The binding site on this PLAT/LH2 domain-containing protein from Pseudoalteromonas mixes two kinds of chemistry. Aromatic and aliphatic side chains lie exposed along a helix, beside strands and loops rich in charged groups. A binder must cover the nonpolar surface while finding partners for any polar groups it buries. All structures and binding outcomes here are computed, and none has been tested by experiment.

The target sequence is: MLRNGVIDEEAYIQEYVLKFGNGDDGKAYERASFCQGREAEYIVNVYTSDIYRAGTDSRIHMQINWGGGASSNWARLDVSGRDDFEQGAVNDFYVFLRNNGSLANTALTIKSDGSGDKHGWHLDRVTIEDTCTGEVATARFNRWISKSVGLISTRRMR

The starting design, a 94-residue minibinder with three helices, is: MNVDLENIAFALEQIERQLKDIEEEKKKISNKKAFFIYVALYQRLVFQMERLKAVPDTPENRETKEELAEIIERLKKIAFNEIKEFVEKIEAEQ

Folding the sequences together gives this model.
Amino acid sequence: MLRNGVIDEEAYIQEYVLKFGNGDDGKAYERASFCQGREAEYIVNVYTSDIYRAGTDSRIHMQINWGGGASSNWARLDVSGRDDFEQGAVNDFYVFLRNNGSLANTALTIKSDGSGDKHGWHLDRVTIEDTCTGEVATARFNRWISKSVGLISTRRMR
Amino acid sequence: MNVDLENIAFALEQIERQLKDIEEEKKKISNKKAFFIYVALYQRLVFQMERLKAVPDTPENRETKEELAEIIERLKKIAFNEIKEFVEKIEAEQ
């Protein structure tokens, strides 16, 4: 597509992605090839349960775990100037993590340092989107993350 | 610096490094594979621009936002030129 005689780059790219990605091999190749950089950016949505005293002031970190023992780096879930992890809140985070492939058959590990006045946290679930592939996975926790029941929790992502 | 701006800058550094790394890789892979790799890098740059636009236009952010936008556009042009080149190569194979 042209605008004022100049190539519309996104339209050009889309045309040839369709042309060269014809067939199932093209789509599978496209996914694997496109998004195989050493690191990837993810959108992480954290759902704090809507129950009494579920929120936390503790420092929260996350890590994605692949089969075969591969894991991402730890990333702190924090946005400067924003109070996150309040009762019933949904908070979004953009994190840059080591990329070990698809989110299929992965797990998510969540860690609290147990600090602050509100040091217990009741976590409902976390959703993760790979911003390159658009793949989305969810880890359901539905548990306290605290000194008394455990500051680290791992759940399968589906 | 605003944390979102720091994260965008980090992502751009990694994308630029990947653009340099692909220079060696593109000699070892099919033209179609190279095409799709450059497309993926281009699309990540488009995403970083969307992310950058979401950062508030405050006086303390404005200069950095302008600098990052220039970097994004420069890298998009590099990737797009490669995309065009590989389109031509792939069509010549057919």

Each candidate mutates the template, the best design so far, and is compared with it. Mutated residues belong to the binder, and the residues they contact belong to the target.

The first candidate, Phe35Leu/Phe36Asn, replaces neighbouring rings on helix 2. Both rest on the target's Val17 and Phe20, with Phe35 also reaching Tyr16 and Phe36 reaching Glu30. Predicted binding is much weaker, and no reliable pose emerges. A smaller aliphatic group and a polar amide probably cover this nonpolar patch poorly.

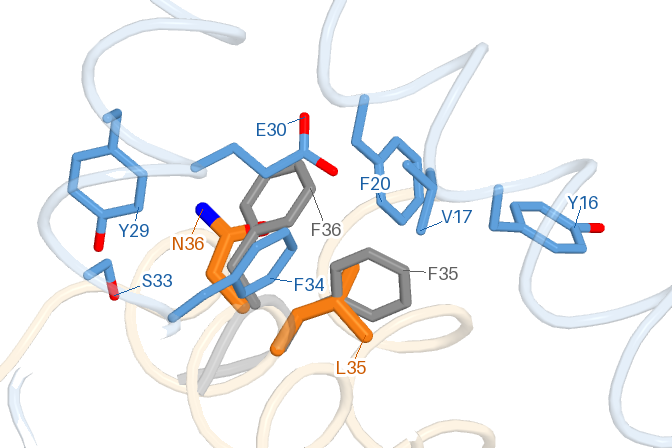
Phe35Leu/Phe36Asn overlaid on the template pose near target Tyr16, Val17 and Phe20, with old side chains gray, new ones orange and target residues blue. Only one of the repeated predictions is pictured each time, with dashes for its possible hydrogen bonds; a bond that most other predictions lack is treated as absent in the text.

Phe10Tyr/Ala34Thr/Phe35Leu alters the same Phe35, along with Phe10, which lies against target Phe96, and Ala34, which has no steady contact. This candidate scores far below the template and cannot be placed with confidence. The recurrence of Leu35 casts suspicion on it, although the other mutations may contribute.

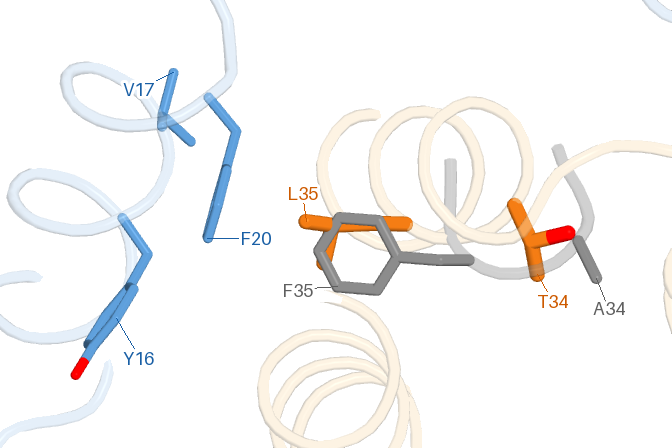
Phe35Leu and Ala34Thr beside target Tyr16, Val17 and Phe20.

In Asp21Glu/Lys77Glu/Phe80Glu, only Phe80 starts with regular partners, reaching from helix 3 to the target's Ile7, Glu9, Tyr12 and Ile13. Predicted affinity is far lower, with no dependable pose. A carboxylate here would plausibly be costly to bury and be repelled by Glu9.

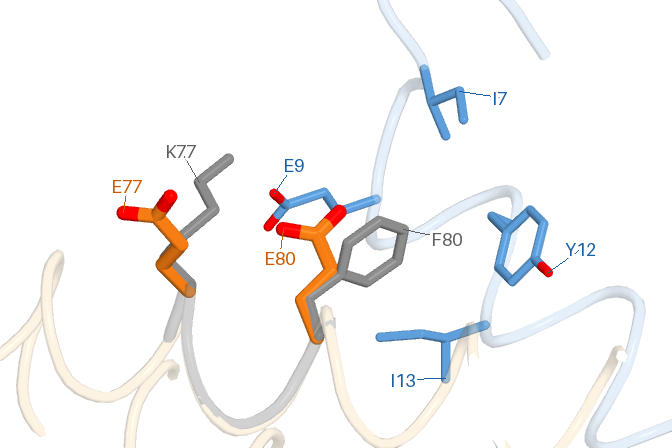
Phe80Glu and Lys77Glu overlaid on the template pose, with target Ile7, Glu9, Tyr12 and Ile13.

Lys32Arg/Ile37Lys/Phe47Arg changes helix 2, where Lys32 hydrogen-bonds to the backbone of target Phe20, Ile37 grazes Phe34 and Phe47 has no settled partner. Predicted binding is essentially unchanged, so the template stays. In a shifted pose, Arg32 keeps the backbone bond, Lys37 makes no lasting contact, Arg47 meets Thr133, and binder Glu6 pairs with target Arg140. These additions may be too peripheral to matter.

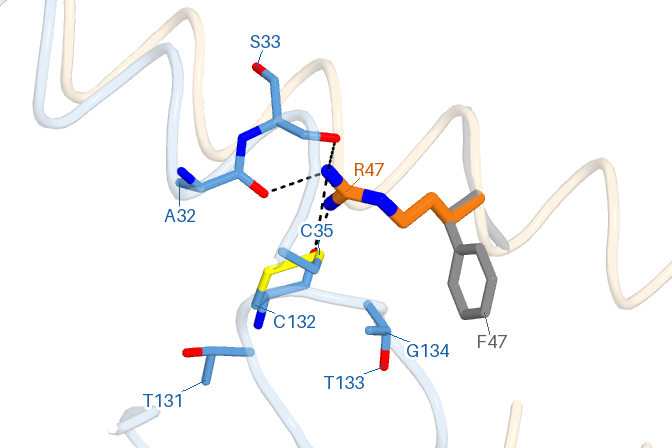
Phe47Arg near target Cys132, Thr133 and Gly134, with the old binder overlaid on the new pose.

Phe47Val/Gln48Arg/Val87Trp combines two positions lacking steady contacts with Val87, which sits against the target's Tyr12, Tyr16 and Phe20. Predicted binding is sharply reduced, and the pose is uncertain. An indole may be too bulky for the space valine fills among these rings.

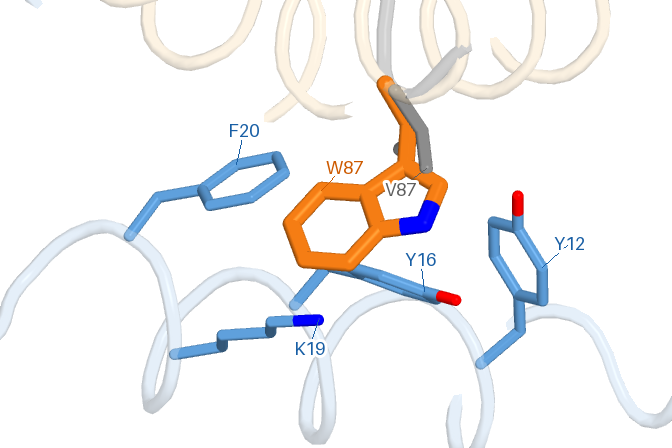
Val87Trp overlaid on the template pose among target Tyr12, Tyr16, Lys19 and Phe20.

Phe10Val/Asp21Ser/Val39Ile changes the ring on target Phe96, an aspartate with no regular partner, and a valine touching target Ile13 and Val17. The result scores far below the template. Without a credible pose the cause is unclear, but lost aromatic surface at position 10 and crowding at 39 are both possible.

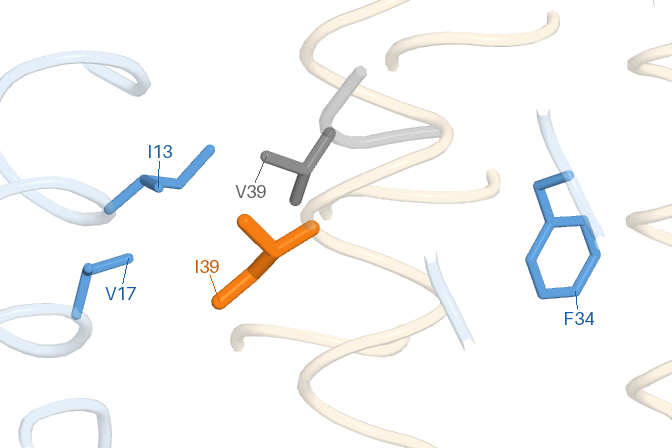
Val39Ile beside target Ile13, Val17 and Phe34.

Lys32Arg/Ala40Tyr/Gln43Glu revisits the lysine bonded to the target's Phe20 backbone and alters two helix 2 residues without stable contacts. Predicted binding is stronger, and this candidate becomes the template. As the pose shifts, Tyr40 lies against the target's Ala40, Thr131 and Cys132, hydrogen-bonding to Thr131 and the Glu41 backbone. Arg32 adds a salt bridge to Glu30 and Glu43 forms one with Arg31, while binder Glu25 and Arg44 pair with target Arg38 and Glu41. Tyrosine seems suited to this partly polar surface, though its share of the gain is not isolated.

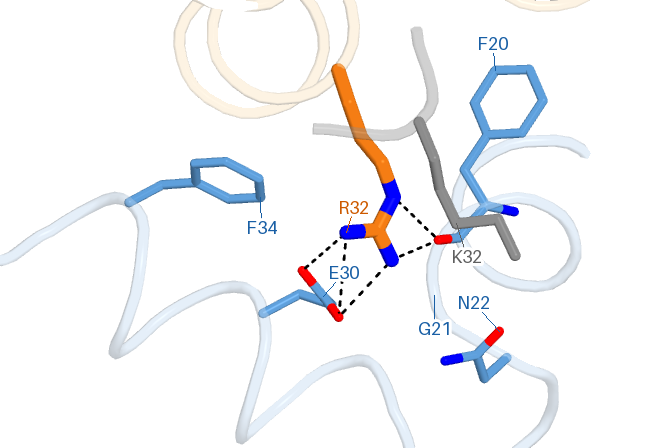
Lys32Arg with target Phe20, Gly21, Asn22, Glu30 and Phe34.

Phe35Arg/Ile83Val/Glu91Asn replaces the ring on target Tyr16, Val17 and Phe20, an isoleucine touching Ile13, and a glutamate that contacts Phe20 and pairs with Lys19. Predicted affinity is much lower, and no convincing pose is found. Charge on the nonpolar patch, thinner packing and removal of the salt bridge could each be responsible.

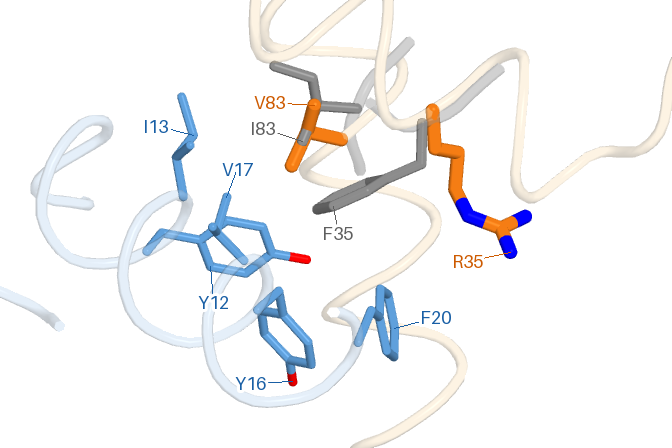
Phe35Arg and Ile83Val overlaid on the template pose, with target Ile13, Tyr16, Val17 and Phe20.

Gln48Tyr/Ile90Leu changes a glutamine now hydrogen-bonded to target Glu41 and an isoleucine resting on Phe20. Predicted binding is improved, and both mutations pass into the template. Tyr48 keeps the hydrogen bond and also leans against Glu41, Leu90 stays on Phe20, and binder Glu91 gains contact with target Tyr16. A closer fit at either position could explain the gain.

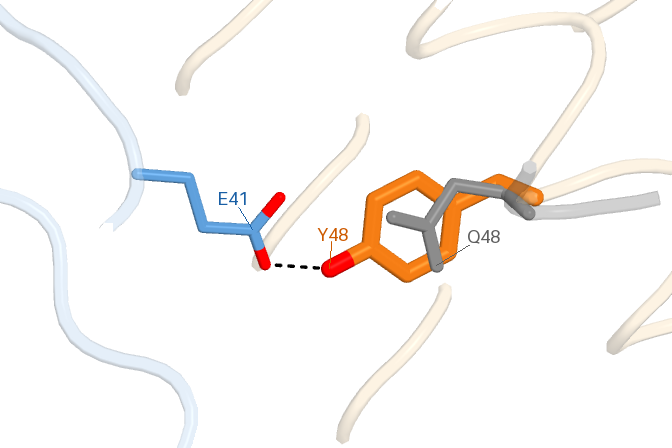
Gln48Tyr beside target Glu41.

Gln18Gly/Leu90Ile removes a helix 1 side chain that brushes the target's Arg38, Glu39 and Phe96, and restores isoleucine against Phe20. The candidate scores below the template. Ile90 still touches Phe20, but binder Arg17 and Glu25 lose their salt bridges to target Glu39 and Arg38, although binder Asp21 takes up Arg38. Glycine may loosen the helix, or leucine may fit Phe20 better.

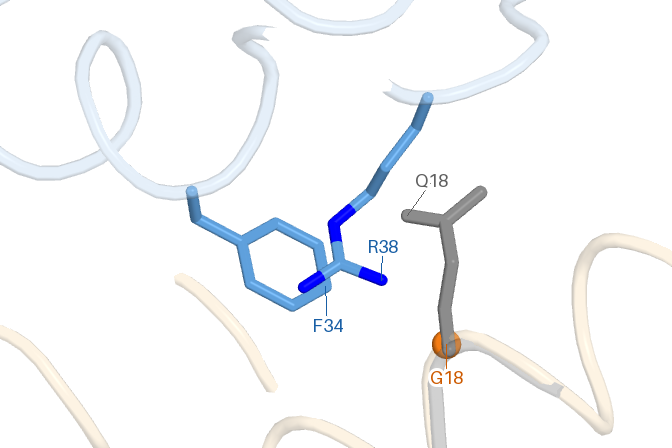
Gln18Gly near target Phe34 and Arg38, with the old binder overlaid on the new pose.

In Gln14Ser/Arg32Lys/Phe36Asn, the outgoing glutamine touches target Phe96, the arginine binds Glu30 and the Phe20 backbone, and the ring covers Val17, Phe20, Gly21 and Phe34. Predicted binding is far weaker. Ser14 stays on Phe96 and bonds to Glu39, Lys32 keeps only the backbone bond, and Asn36 trades the ring's packing for a hydrogen bond to Glu30. Binder Tyr40 also loses its bond to target Glu41. The new polar contacts probably cannot repay the uncovered nonpolar surface.

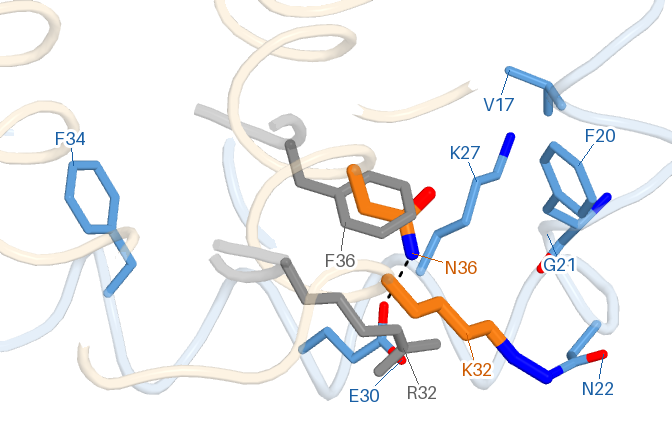
Arg32Lys and Phe36Asn with target Val17, Phe20, Gly21, Glu30 and Phe34.

Gln14Ser/Phe36Asn/Tyr40Ser repeats two of those mutations and replaces the tyrosine that engages the target's Glu41, Thr131 and Cys132. Predicted binding is greatly reduced, leaving no trustworthy pose. Small polar side chains presumably cannot span the surfaces that the two rings cover.

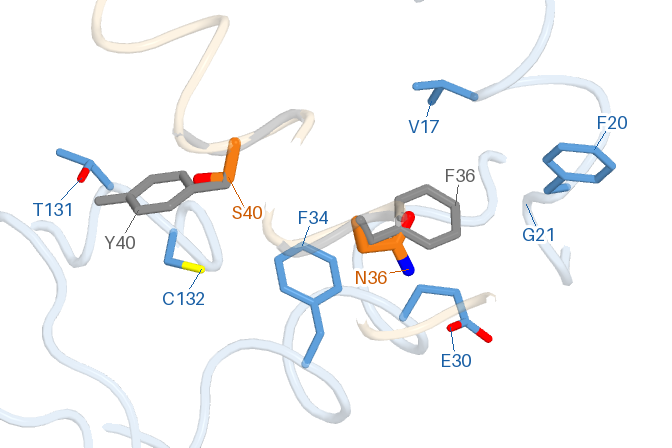
Phe36Asn and Tyr40Ser overlaid on the template pose, with target Val17, Phe20, Phe34, Thr131 and Cys132.

Phe35Trp/Phe36Leu exchanges the rings around target Val17 and Phe20 for other hydrophobic groups. It scores far below the template. Trp35 retains its predecessor's partners and adds Gly21, but Leu36 touches only Glu30, and binder Val39 leaves target Val17. Hydrophobicity alone appears insufficient, perhaps because leucine lacks reach or tryptophan displaces its neighbours.

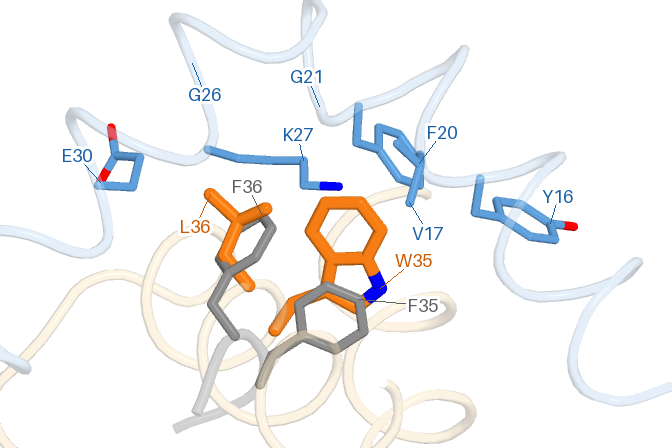
Phe35Trp and Phe36Leu with target Tyr16, Val17, Phe20, Gly21 and Glu30.

Gln14Ser/Tyr48Gln/Pro59Glu changes the glutamine on target Phe96, the tyrosine on Glu41, and a helix 3 proline with no steady contact. Predicted affinity is higher, and all three mutations are kept. Ser14 again touches Phe96 and bonds to Glu39, Gln48 preserves the bond to Glu41, and Glu59 has no regular partner. The binder's Asn2 now bonds to target Ser80, and its Val3 meets Arg76 and Asp78. The smaller serine may let helix 1 settle closer, suggesting that its companion mutations caused the earlier losses.

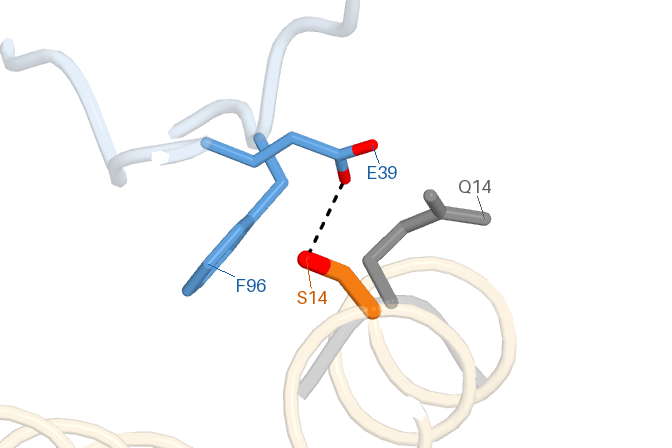
Gln14Ser with target Glu39 and Phe96, with the old binder overlaid on the new pose.

Ile22Ala/Tyr40Ala/Lys84Met alters an isoleucine without lasting contacts, the tyrosine bonded to target Glu41 and Thr131, and a lysine lying on Tyr12. Predicted binding is much weaker. Ala22 remains unengaged and Met84 stays on Tyr12, but the binder's Ala40 reaches only target Arg31. The pose shifts, and binder Asn2 and Val3 lose their contacts. Removal of the tyrosine's packing and hydrogen bonds is the likeliest cause.

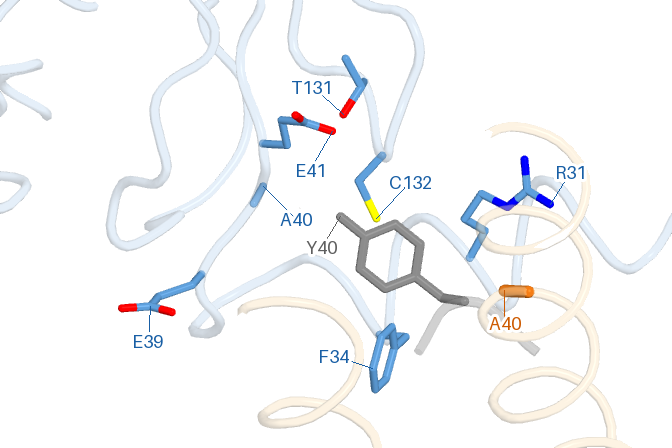
Tyr40Ala with target Arg31, Ala40, Glu41, Thr131 and Cys132.

The best design carries Gln14Ser/Lys32Arg/Ala40Tyr/Gln43Glu/Pro59Glu/Ile90Leu and scores far above the start, with a confidently modelled interface. Its sequence is: MNVDLENIAFALESIERQLKDIEEEKKKISNRKAFFIYVYLYERLVFQMERLKAVPDTEENRETKEELAEIIERLKKIAFNEIKEFVEKLEAEQ

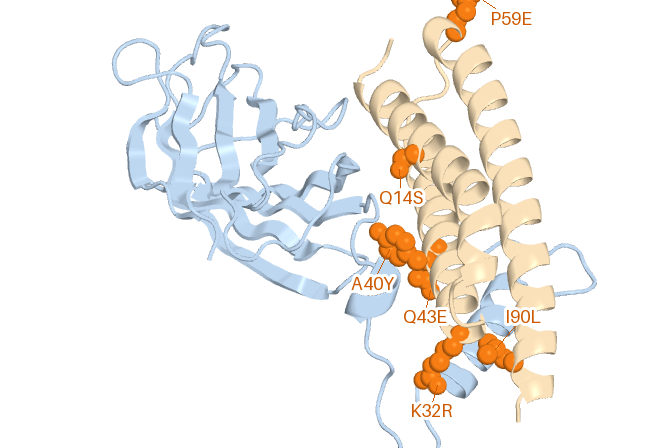
The final complex, with the target pale blue, the binder pale orange and side chains that differ from the start as orange spheres.

The predictions favor a binder that covers the target's nonpolar helical face, from Tyr12 to Phe20, with closely fitted side chains: phenylalanine at binder positions 35, 36 and 80, and aliphatic groups at 39, 83, 87 and 90. They also favor tyrosine at 40, offering both a ring and hydrogen bonds near target Glu41 and Thr131. On helix 1, Phe10 covers target Phe96, while a small hydroxyl at 14 reaches Glu39.

Around this core, the modelled interface matches charges, pairing binder Arg17, Glu25 and Glu91 with target Glu39, Arg38 and Lys19, and binder Arg44 and Arg51 with target Glu41. Glutamine at 48 suffices to bond to Glu41. The salt bridges first made by Arg32 and Glu43 do not persist in the final model, so their value is uncertain.

Because mutations always came in groups, these preferences are inferences. The predictions argue against shrinking the key aromatic residues, placing charged or small polar groups on the nonpolar face, and introducing tryptophan where a smaller side chain already fits.